Engineer: How does a small protein hold on to a patch made mostly of nonpolar side chains on helices, with only a little charge to pair with? That is the problem at this site on a DsrE family protein from Halomonas. The starting design is a 64-residue minibinder with two helices.

Target sequence: MVDDVSRLITLSRAPYDSNTLREGLDVALVAAAFGEPVTLLFQGQGVLALVKDQAAGAPGQKAVHPILAMLEMYDIDELLVAEESLLRLGLAAEQLIPAAQVISNAELAALYRGGRDILHF

Starting binder sequence: MSEEEKERLIAQAEERFLRIMAALNALWLRALNSGDERRANALFREMKGHIKLFQRTVREIRAN

Predicted complex (target, then binder):
């Protein structure tokens, strides 16, 4: 606990392009299941995983954000998004789910210097 | 209990937990995609229950 470093998992791939985003989420979910502190950093096209207003399914079906529901299920609440990645994609912070916390380049640099155990996906 | 035995018991619990969660997740996603809200909510609650059970199991093993 005193010597534990929270786990930082970076997610850079679009949710529909490859299994890489799912693999990173799975690692995060297992770590959270063990009670480890987990921080997710979405950057690059990984930011698309947090865009709200996912297309609703068939008529009568509620729109559900499966990634948000999974994170809620495992009590992962530190969801960081690189501001530069939003700007490059032409996205505004308001287009993301409310749980997303947009961080500046300065905050991102501090995050990387914080001594966290970092896994890139 | 030795640390080695604790690690083995935790690995066994984790393997069982992941297998159960994989099966429930598949059912949960199907319920979401079909708009079966009542089933999706029931599966979500069941999955949360398994997460809590696993966490308790690990804590008990580590405390032993």

Analyst: Every structure and outcome here is a model's prediction, plausible but untested by experiment. Substitutions are always in the binder. Each mutant is built from and compared with the reference, meaning the best design up to that point.

Engineer: N25S changes Asn25 on the first helix, which only grazes the target's Met70. I need a binder at least as good as the reference. Does this mutant clear that bar?

Analyst: No, it is predicted to fall far short. No reliable bound arrangement emerges. Such a faint original contact doesn't explain so large a loss.

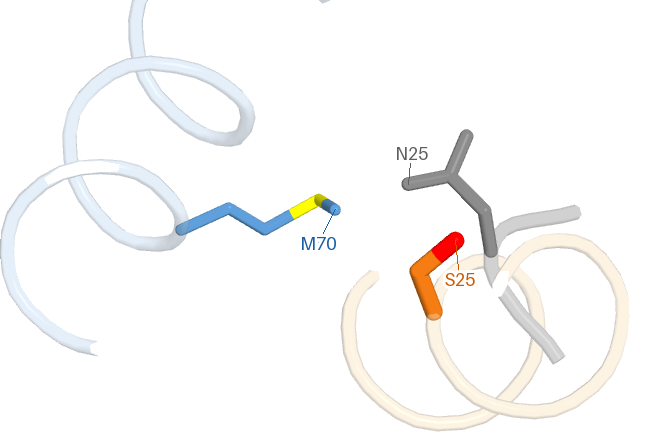
N25S beside target Met70, with the old side chain gray, the new one orange and target residues blue. Dashes in these pictures mark polar contacts in a single prediction; the text goes by what most predictions agree on, which may be fewer bonds.

Engineer: Glu14, on the same helix, rests against the target's Phe34. Describe how E14V binds compared with the reference.

Analyst: It is expected to bind much more weakly, and its placement on the target becomes uncertain. Valine is short and branches close to the backbone, so it may both reach Phe34 poorly and destabilize the helix.

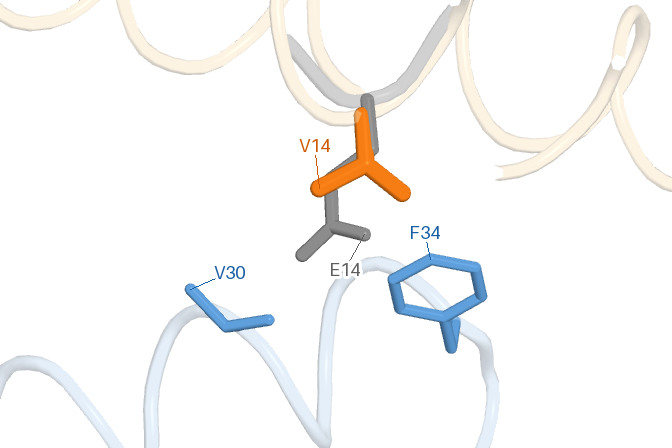
E14V with target Val30 and Phe34.

Engineer: Would N25I, putting a hydrophobic side chain where Asn25 brushes the target's Met70, strengthen the grip?

Analyst: No, the predicted grip is far weaker, with no dependable docking. Both a small polar replacement and a nonpolar one fare badly, suggesting that asparagine has a role its contacts don't reveal.

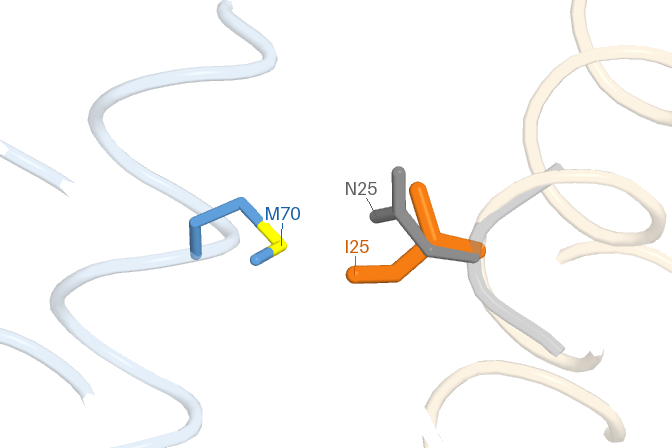
N25I next to target Met70.

Engineer: Leu29, on the first helix, just reaches the target's Pro66. How does L29F alter recognition?

Analyst: Modelled recognition is essentially unchanged. The new ring does settle against Pro66, but added contact there apparently brings little net benefit. The reference keeps leucine.

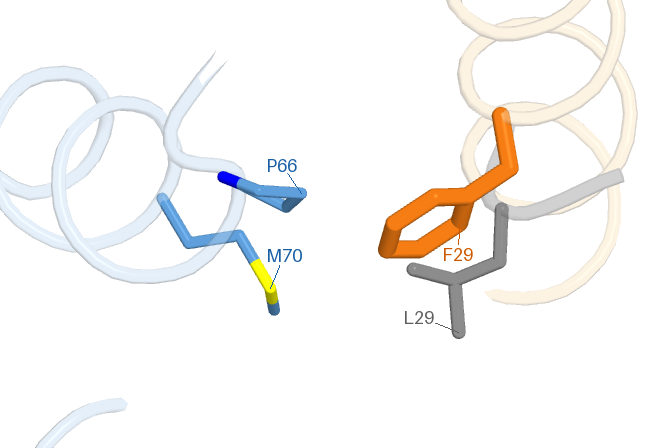
L29F with target Pro66 and Met70.

Engineer: E14R reverses the charge of Glu14, which lies against the target's Phe34. Is this a stronger or weaker binder?

Analyst: Weaker, by prediction. Arg14 still meets Phe34, and binder Gln55 gains a hydrogen bond to the backbone of target Ala33, so the contacts don't account for the decline. Perhaps the long chain preserves packing while the positive tip suits its surroundings less well.

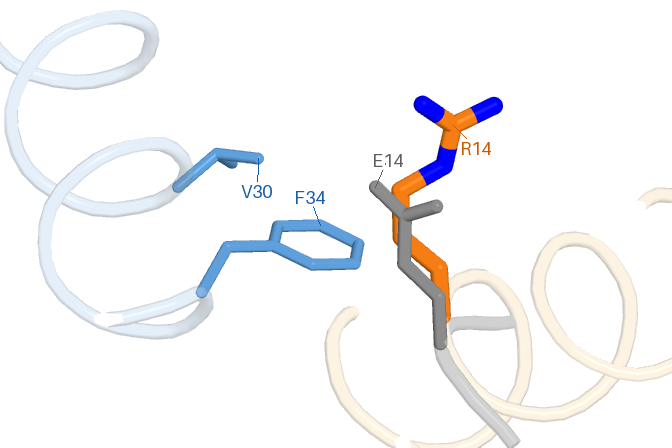
E14R alongside target Val30 and Phe34.

Engineer: Met21, on the first helix, leans on the target's Tyr74. Does M21R at least match the reference?

Analyst: No, it is computed to fall short. Arg21 makes a hydrogen bond to Tyr74 in place of methionine's packing. That bond probably doesn't repay the cost of drawing a charged group out of water.

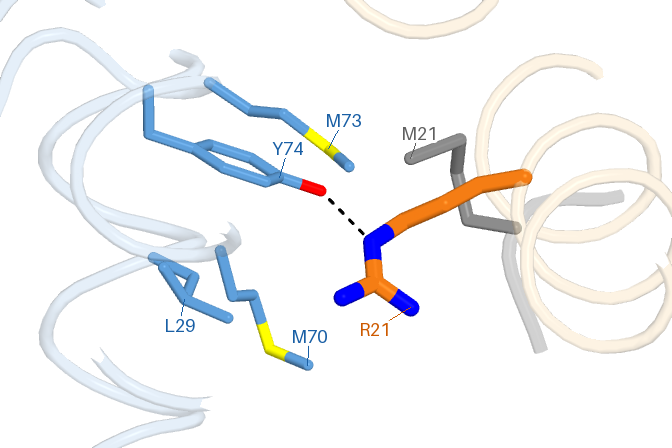
M21R among target Leu29, Met70, Met73 and Tyr74.

Engineer: L32I+M47N+R62K spans both helices. Binder Leu32 contacts target Val64, binder Met47 contacts target Met73, and binder Arg62 skims target Phe34. How does its binding compare?

Analyst: Predicted binding is much weaker, and no convincing complex forms. Replacing Met47 with a short polar residue could remove useful packing, but the three effects can't be separated here.

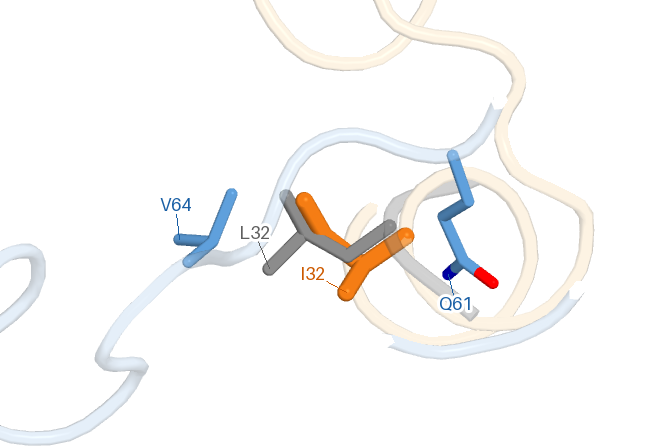
L32I, one of the three substitutions, with target Gln61 and Val64.

Engineer: Would R62K alone tighten the hold? Arg62 sits near the end of the second helix, scarcely touching the target's Phe34.

Analyst: No, computed binding stays roughly where it was, and the reference stands. Lys62 has no lasting target contact. This suggests that the triple mutant's loss involves L32I, M47N or both.

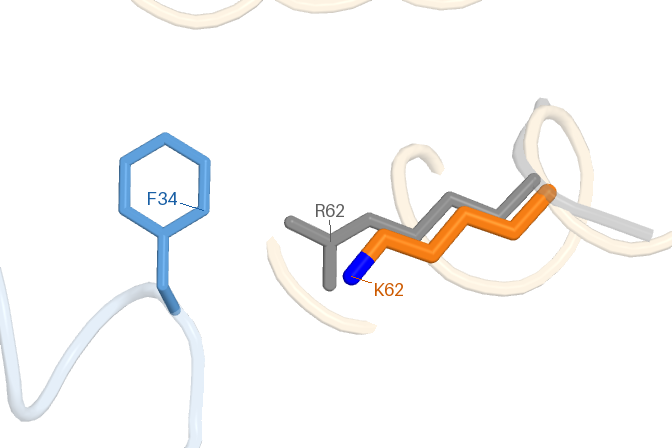
R62K near target Phe34.

Engineer: Lys48, on the second helix, forms a salt bridge with the target's Asp75. What does K48R do to recognition?

Analyst: Predicted recognition improves, and this mutant becomes the reference. Arg48 keeps the salt bridge, lies against target Met73 and donates hydrogen bonds to the backbone of target Glu72 and Met73. Its broad guanidinium group can engage several oxygens at once, which likely explains the advantage over lysine.

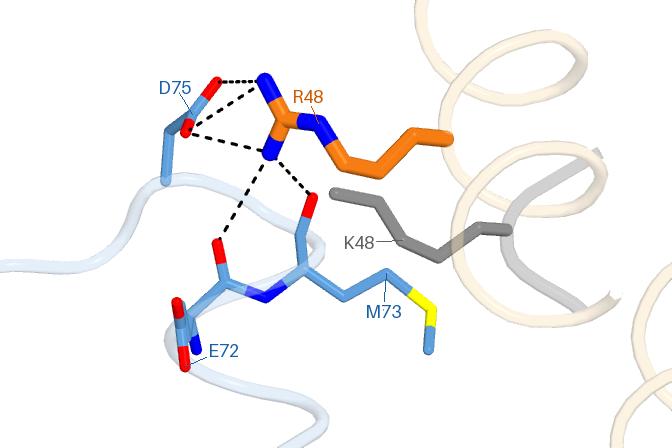
K48R with target Glu72, Met73 and Asp75.

Engineer: One helical turn away, Phe44 now touches the target's Glu72 and Met73. Is the F44Y mutant stronger or weaker?

Analyst: Stronger in the model, so Tyr44 joins Arg48 in the reference. It contacts target Ala69 and Met73 and forms a hydrogen bond to the Met73 backbone. The likely benefit is that tyrosine adds a polar attachment while keeping an aromatic face for packing.

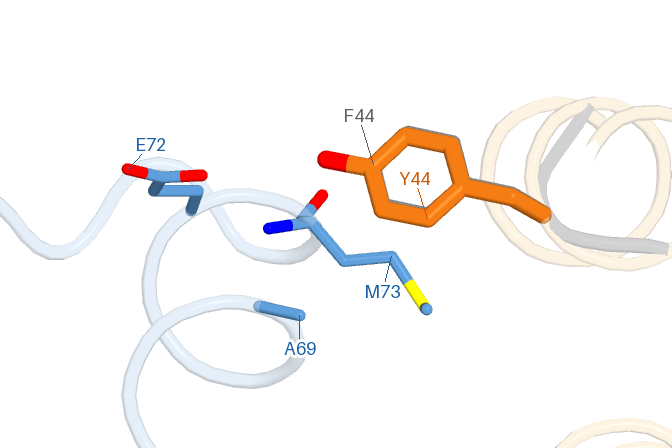
F44Y with target Ala69, Glu72 and Met73.

Engineer: In F17L+N25D+V58L, the outgoing Phe17 meets target Ala33 and Tyr74, Asn25 grazes target Met70, and Val58 sits against target Phe34. Is this mutant at least as good as the reference?

Analyst: No, the prediction puts it far below, without a trustworthy binding position. Losing a ring, adding a charge beside methionine or crowding Phe34 could each contribute, and none can be singled out.

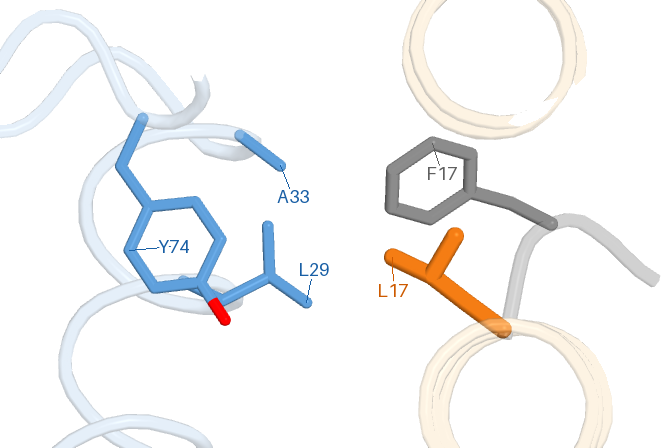
F17L, part of the triple substitution, with target Leu29, Ala33 and Tyr74.

Engineer: M21R comes up again, now alongside Tyr44 and Arg48. Met21 still rests on the target's Tyr74. Describe the binding in this background.

Analyst: It is predicted to be far weaker than the reference's. Arg21 merely brushes target Asp26, Leu29, Val30 and Tyr74. Binder Leu32 picks up target Pro66, while binder Arg48 loses its packing against target Met73. Losses in both backgrounds suggest that this spot prefers a nonpolar side chain to a positive charge.

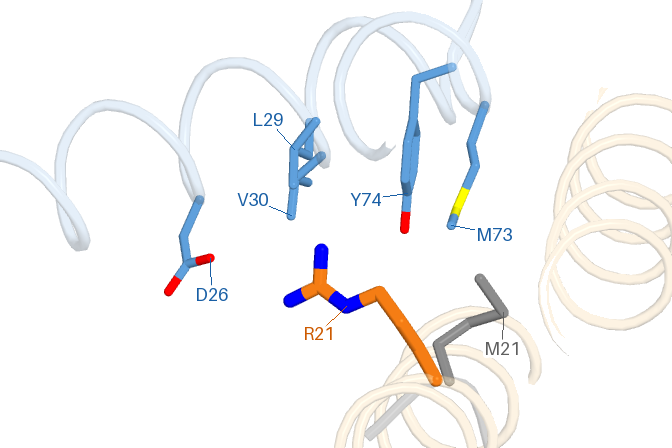
M21R amid target Asp26, Leu29, Val30, Met73 and Tyr74.

Engineer: F54Y+Q55M+V58A alters the second helix. Phe54 covers target Ala33 and Phe34, and Val58 also meets Phe34. Gln55 touches Ala33 and hydrogen-bonds to the target backbone at Ala32 and Ala33. Would the combination strengthen the grip?

Analyst: No, the modelled grip weakens greatly, leaving no well-defined complex. Methionine can't replace glutamine's hydrogen bonds, alanine offers less surface, and tyrosine brings a hydroxyl to a nonpolar patch. Any of these might matter.

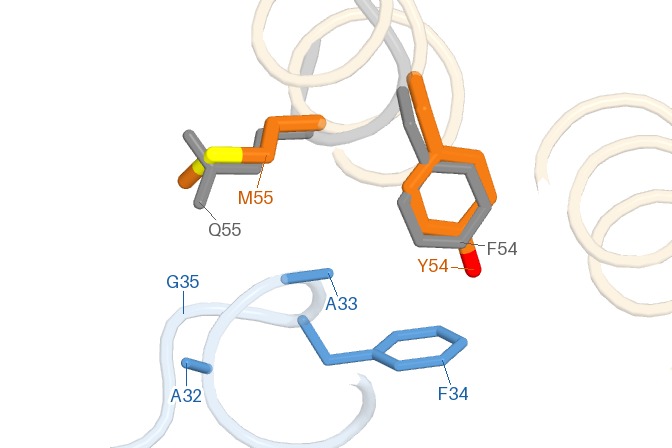
F54Y and Q55M with target Ala32, Ala33, Phe34 and Gly35.

Engineer: How does N25V+W28L+I51P affect recognition? Asn25 lightly touches target Met70, Trp28 spans target Pro66, Ala69, Met70 and Met73, and Ile51 presses on target Met73 and Tyr74.

Analyst: Recognition is predicted to worsen sharply, and the binder can't be placed with confidence. Proline may disrupt the second helix, leucine covers less than tryptophan, and Asn25 has already been sensitive to change. Their separate shares are unknown.

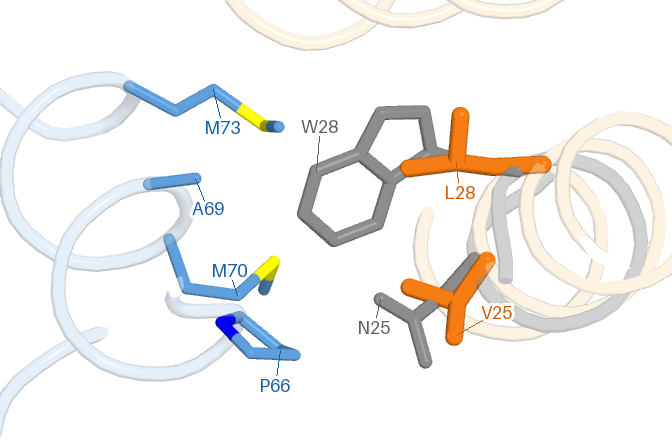
W28L and N25V with target Pro66, Ala69, Met70 and Met73.

Engineer: F54L changes only Phe54, the ring against the target's Ala33 and Phe34. Stronger or weaker?

Analyst: Much weaker, as computed, with no credible bound orientation. Leucine is still hydrophobic, so the size and flat shape of the ring probably matter here.

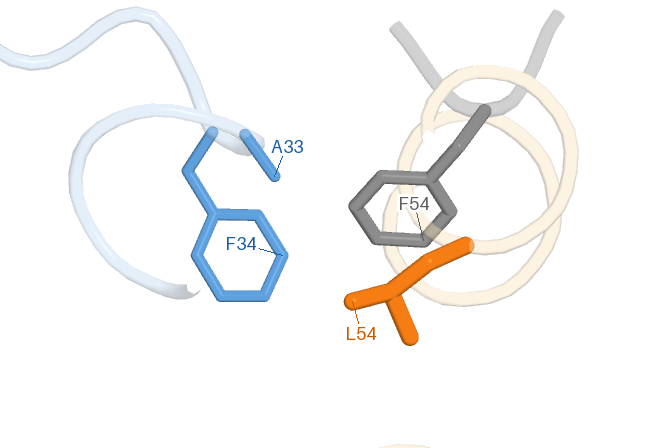
F54L beside target Ala33 and Phe34.

Engineer: W28M replaces the first helix's Trp28, which lies across target Pro66, Ala69, Met70 and Met73. Does it measure up to the reference?

Analyst: No, it is expected to fall far short, and where it would sit is unclear. A thin, flexible methionine presumably can't fill the space of a broad, rigid indole.

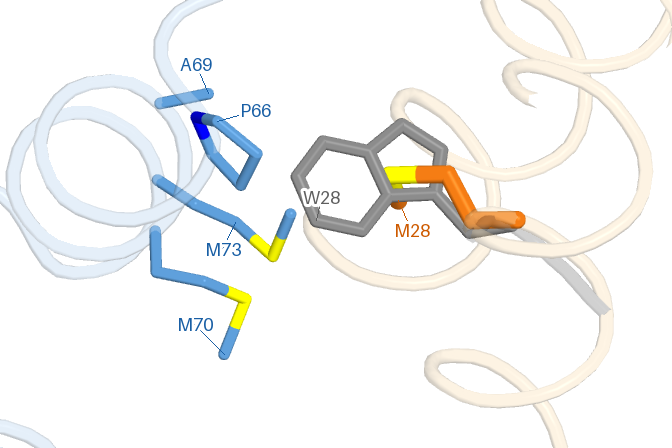
W28M with target Pro66, Ala69, Met70 and Met73.

Engineer: In E14F+L27R+E37Q, the outgoing Glu14 contacts target Phe34, while the binder's Leu27 and Glu37 have no persistent target partner in the reference. How does this mutant bind by comparison?

Analyst: It is predicted to bind more tightly and becomes the reference. Phe14 packs against both Val30 and Phe34 of the target, while binder Arg27 and Gln37 make no stable contact with it. Wider nonpolar coverage is a plausible reason, but E14F never appears alone, so the gain belongs to the set.

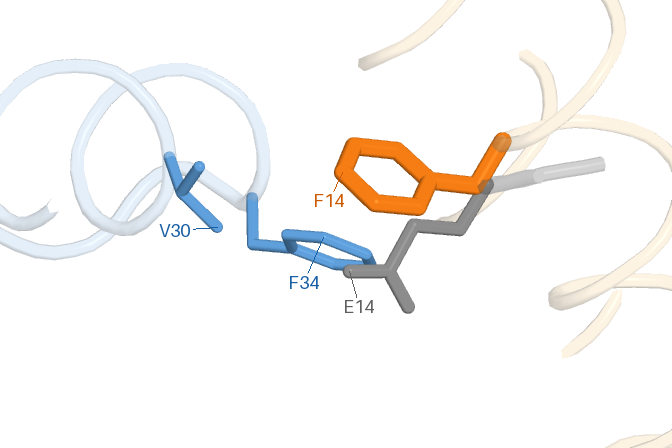
E14F, one of the three substitutions, with target Val30 and Phe34.

Engineer: Y44K+I51V+Q55F runs along the second helix. Tyr44 now rests on target Met73, Ile51 on target Met73 and Tyr74, and Gln55 bonds to the backbone of target Ala32. Would it improve the hold?

Analyst: No, the predicted hold is far weaker, and no reliable complex remains. The mutant gives up an aromatic ring at 44, some bulk at 51 and a hydrogen-bonding amide at 55, any of which could be costly. The reference is unchanged.

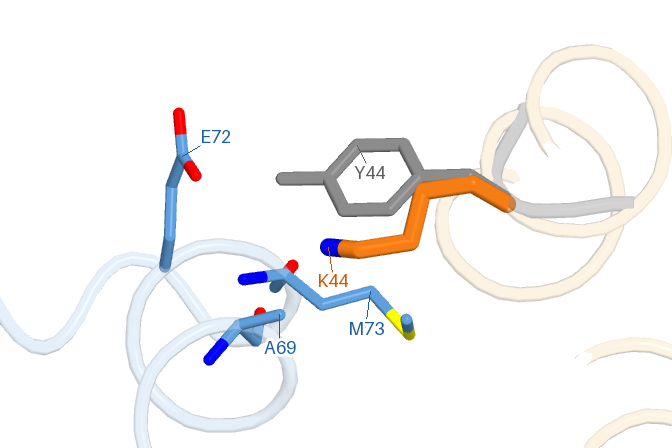
Y44K, part of the triple substitution, with target Ala69, Glu72 and Met73.

Engineer: Which design comes out best overall?

Analyst: The one carrying E14F+L27R+E37Q+F44Y+K48R. It is predicted to bind far better than the starting design, and its interface is modelled with confidence.

Final binder sequence: MSEEEKERLIAQAFERFLRIMAALNARWLRALNSGDQRRANALYREMRGHIKLFQRTVREIRAN

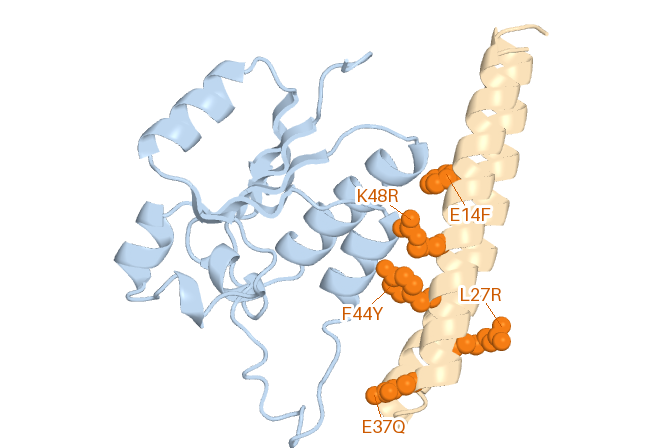
The final complex, with the target pale blue, the binder pale orange and side chains that differ from the start as orange spheres.

Engineer: So what does this target want from a binder?

Analyst: The predictions favor broad hydrophobic coverage of two neighboring patches. The target's Val30, Ala33 and Phe34 are covered by binder Ile10, Phe14, Phe17, Phe54 and Val58. The target's Ala69, Met70, Met73 and Tyr74 are covered by binder Met21, Trp28, Tyr44, Met47 and Ile51, with Leu32 reaching target Val64. Single substitutions make the clearest case for large aromatic rings at 28 and 54, methionine over arginine at 21, and tyrosine at 44, although that tyrosine's hydrogen bond is absent from the final model.

They also favor polar groups with definite partners. Binder Arg48 pairs with target Asp75 and bonds to the adjacent backbone, binder Lys52 makes another salt bridge to Asp75, and binder Gln55 bonds to the backbone of target Ala32.

They argue against shrinking the rings at binder positions 28 and 54, placing arginine at 14 or 21, putting valine at 14, or replacing Asn25, which appears to matter much more than its slight contact suggests.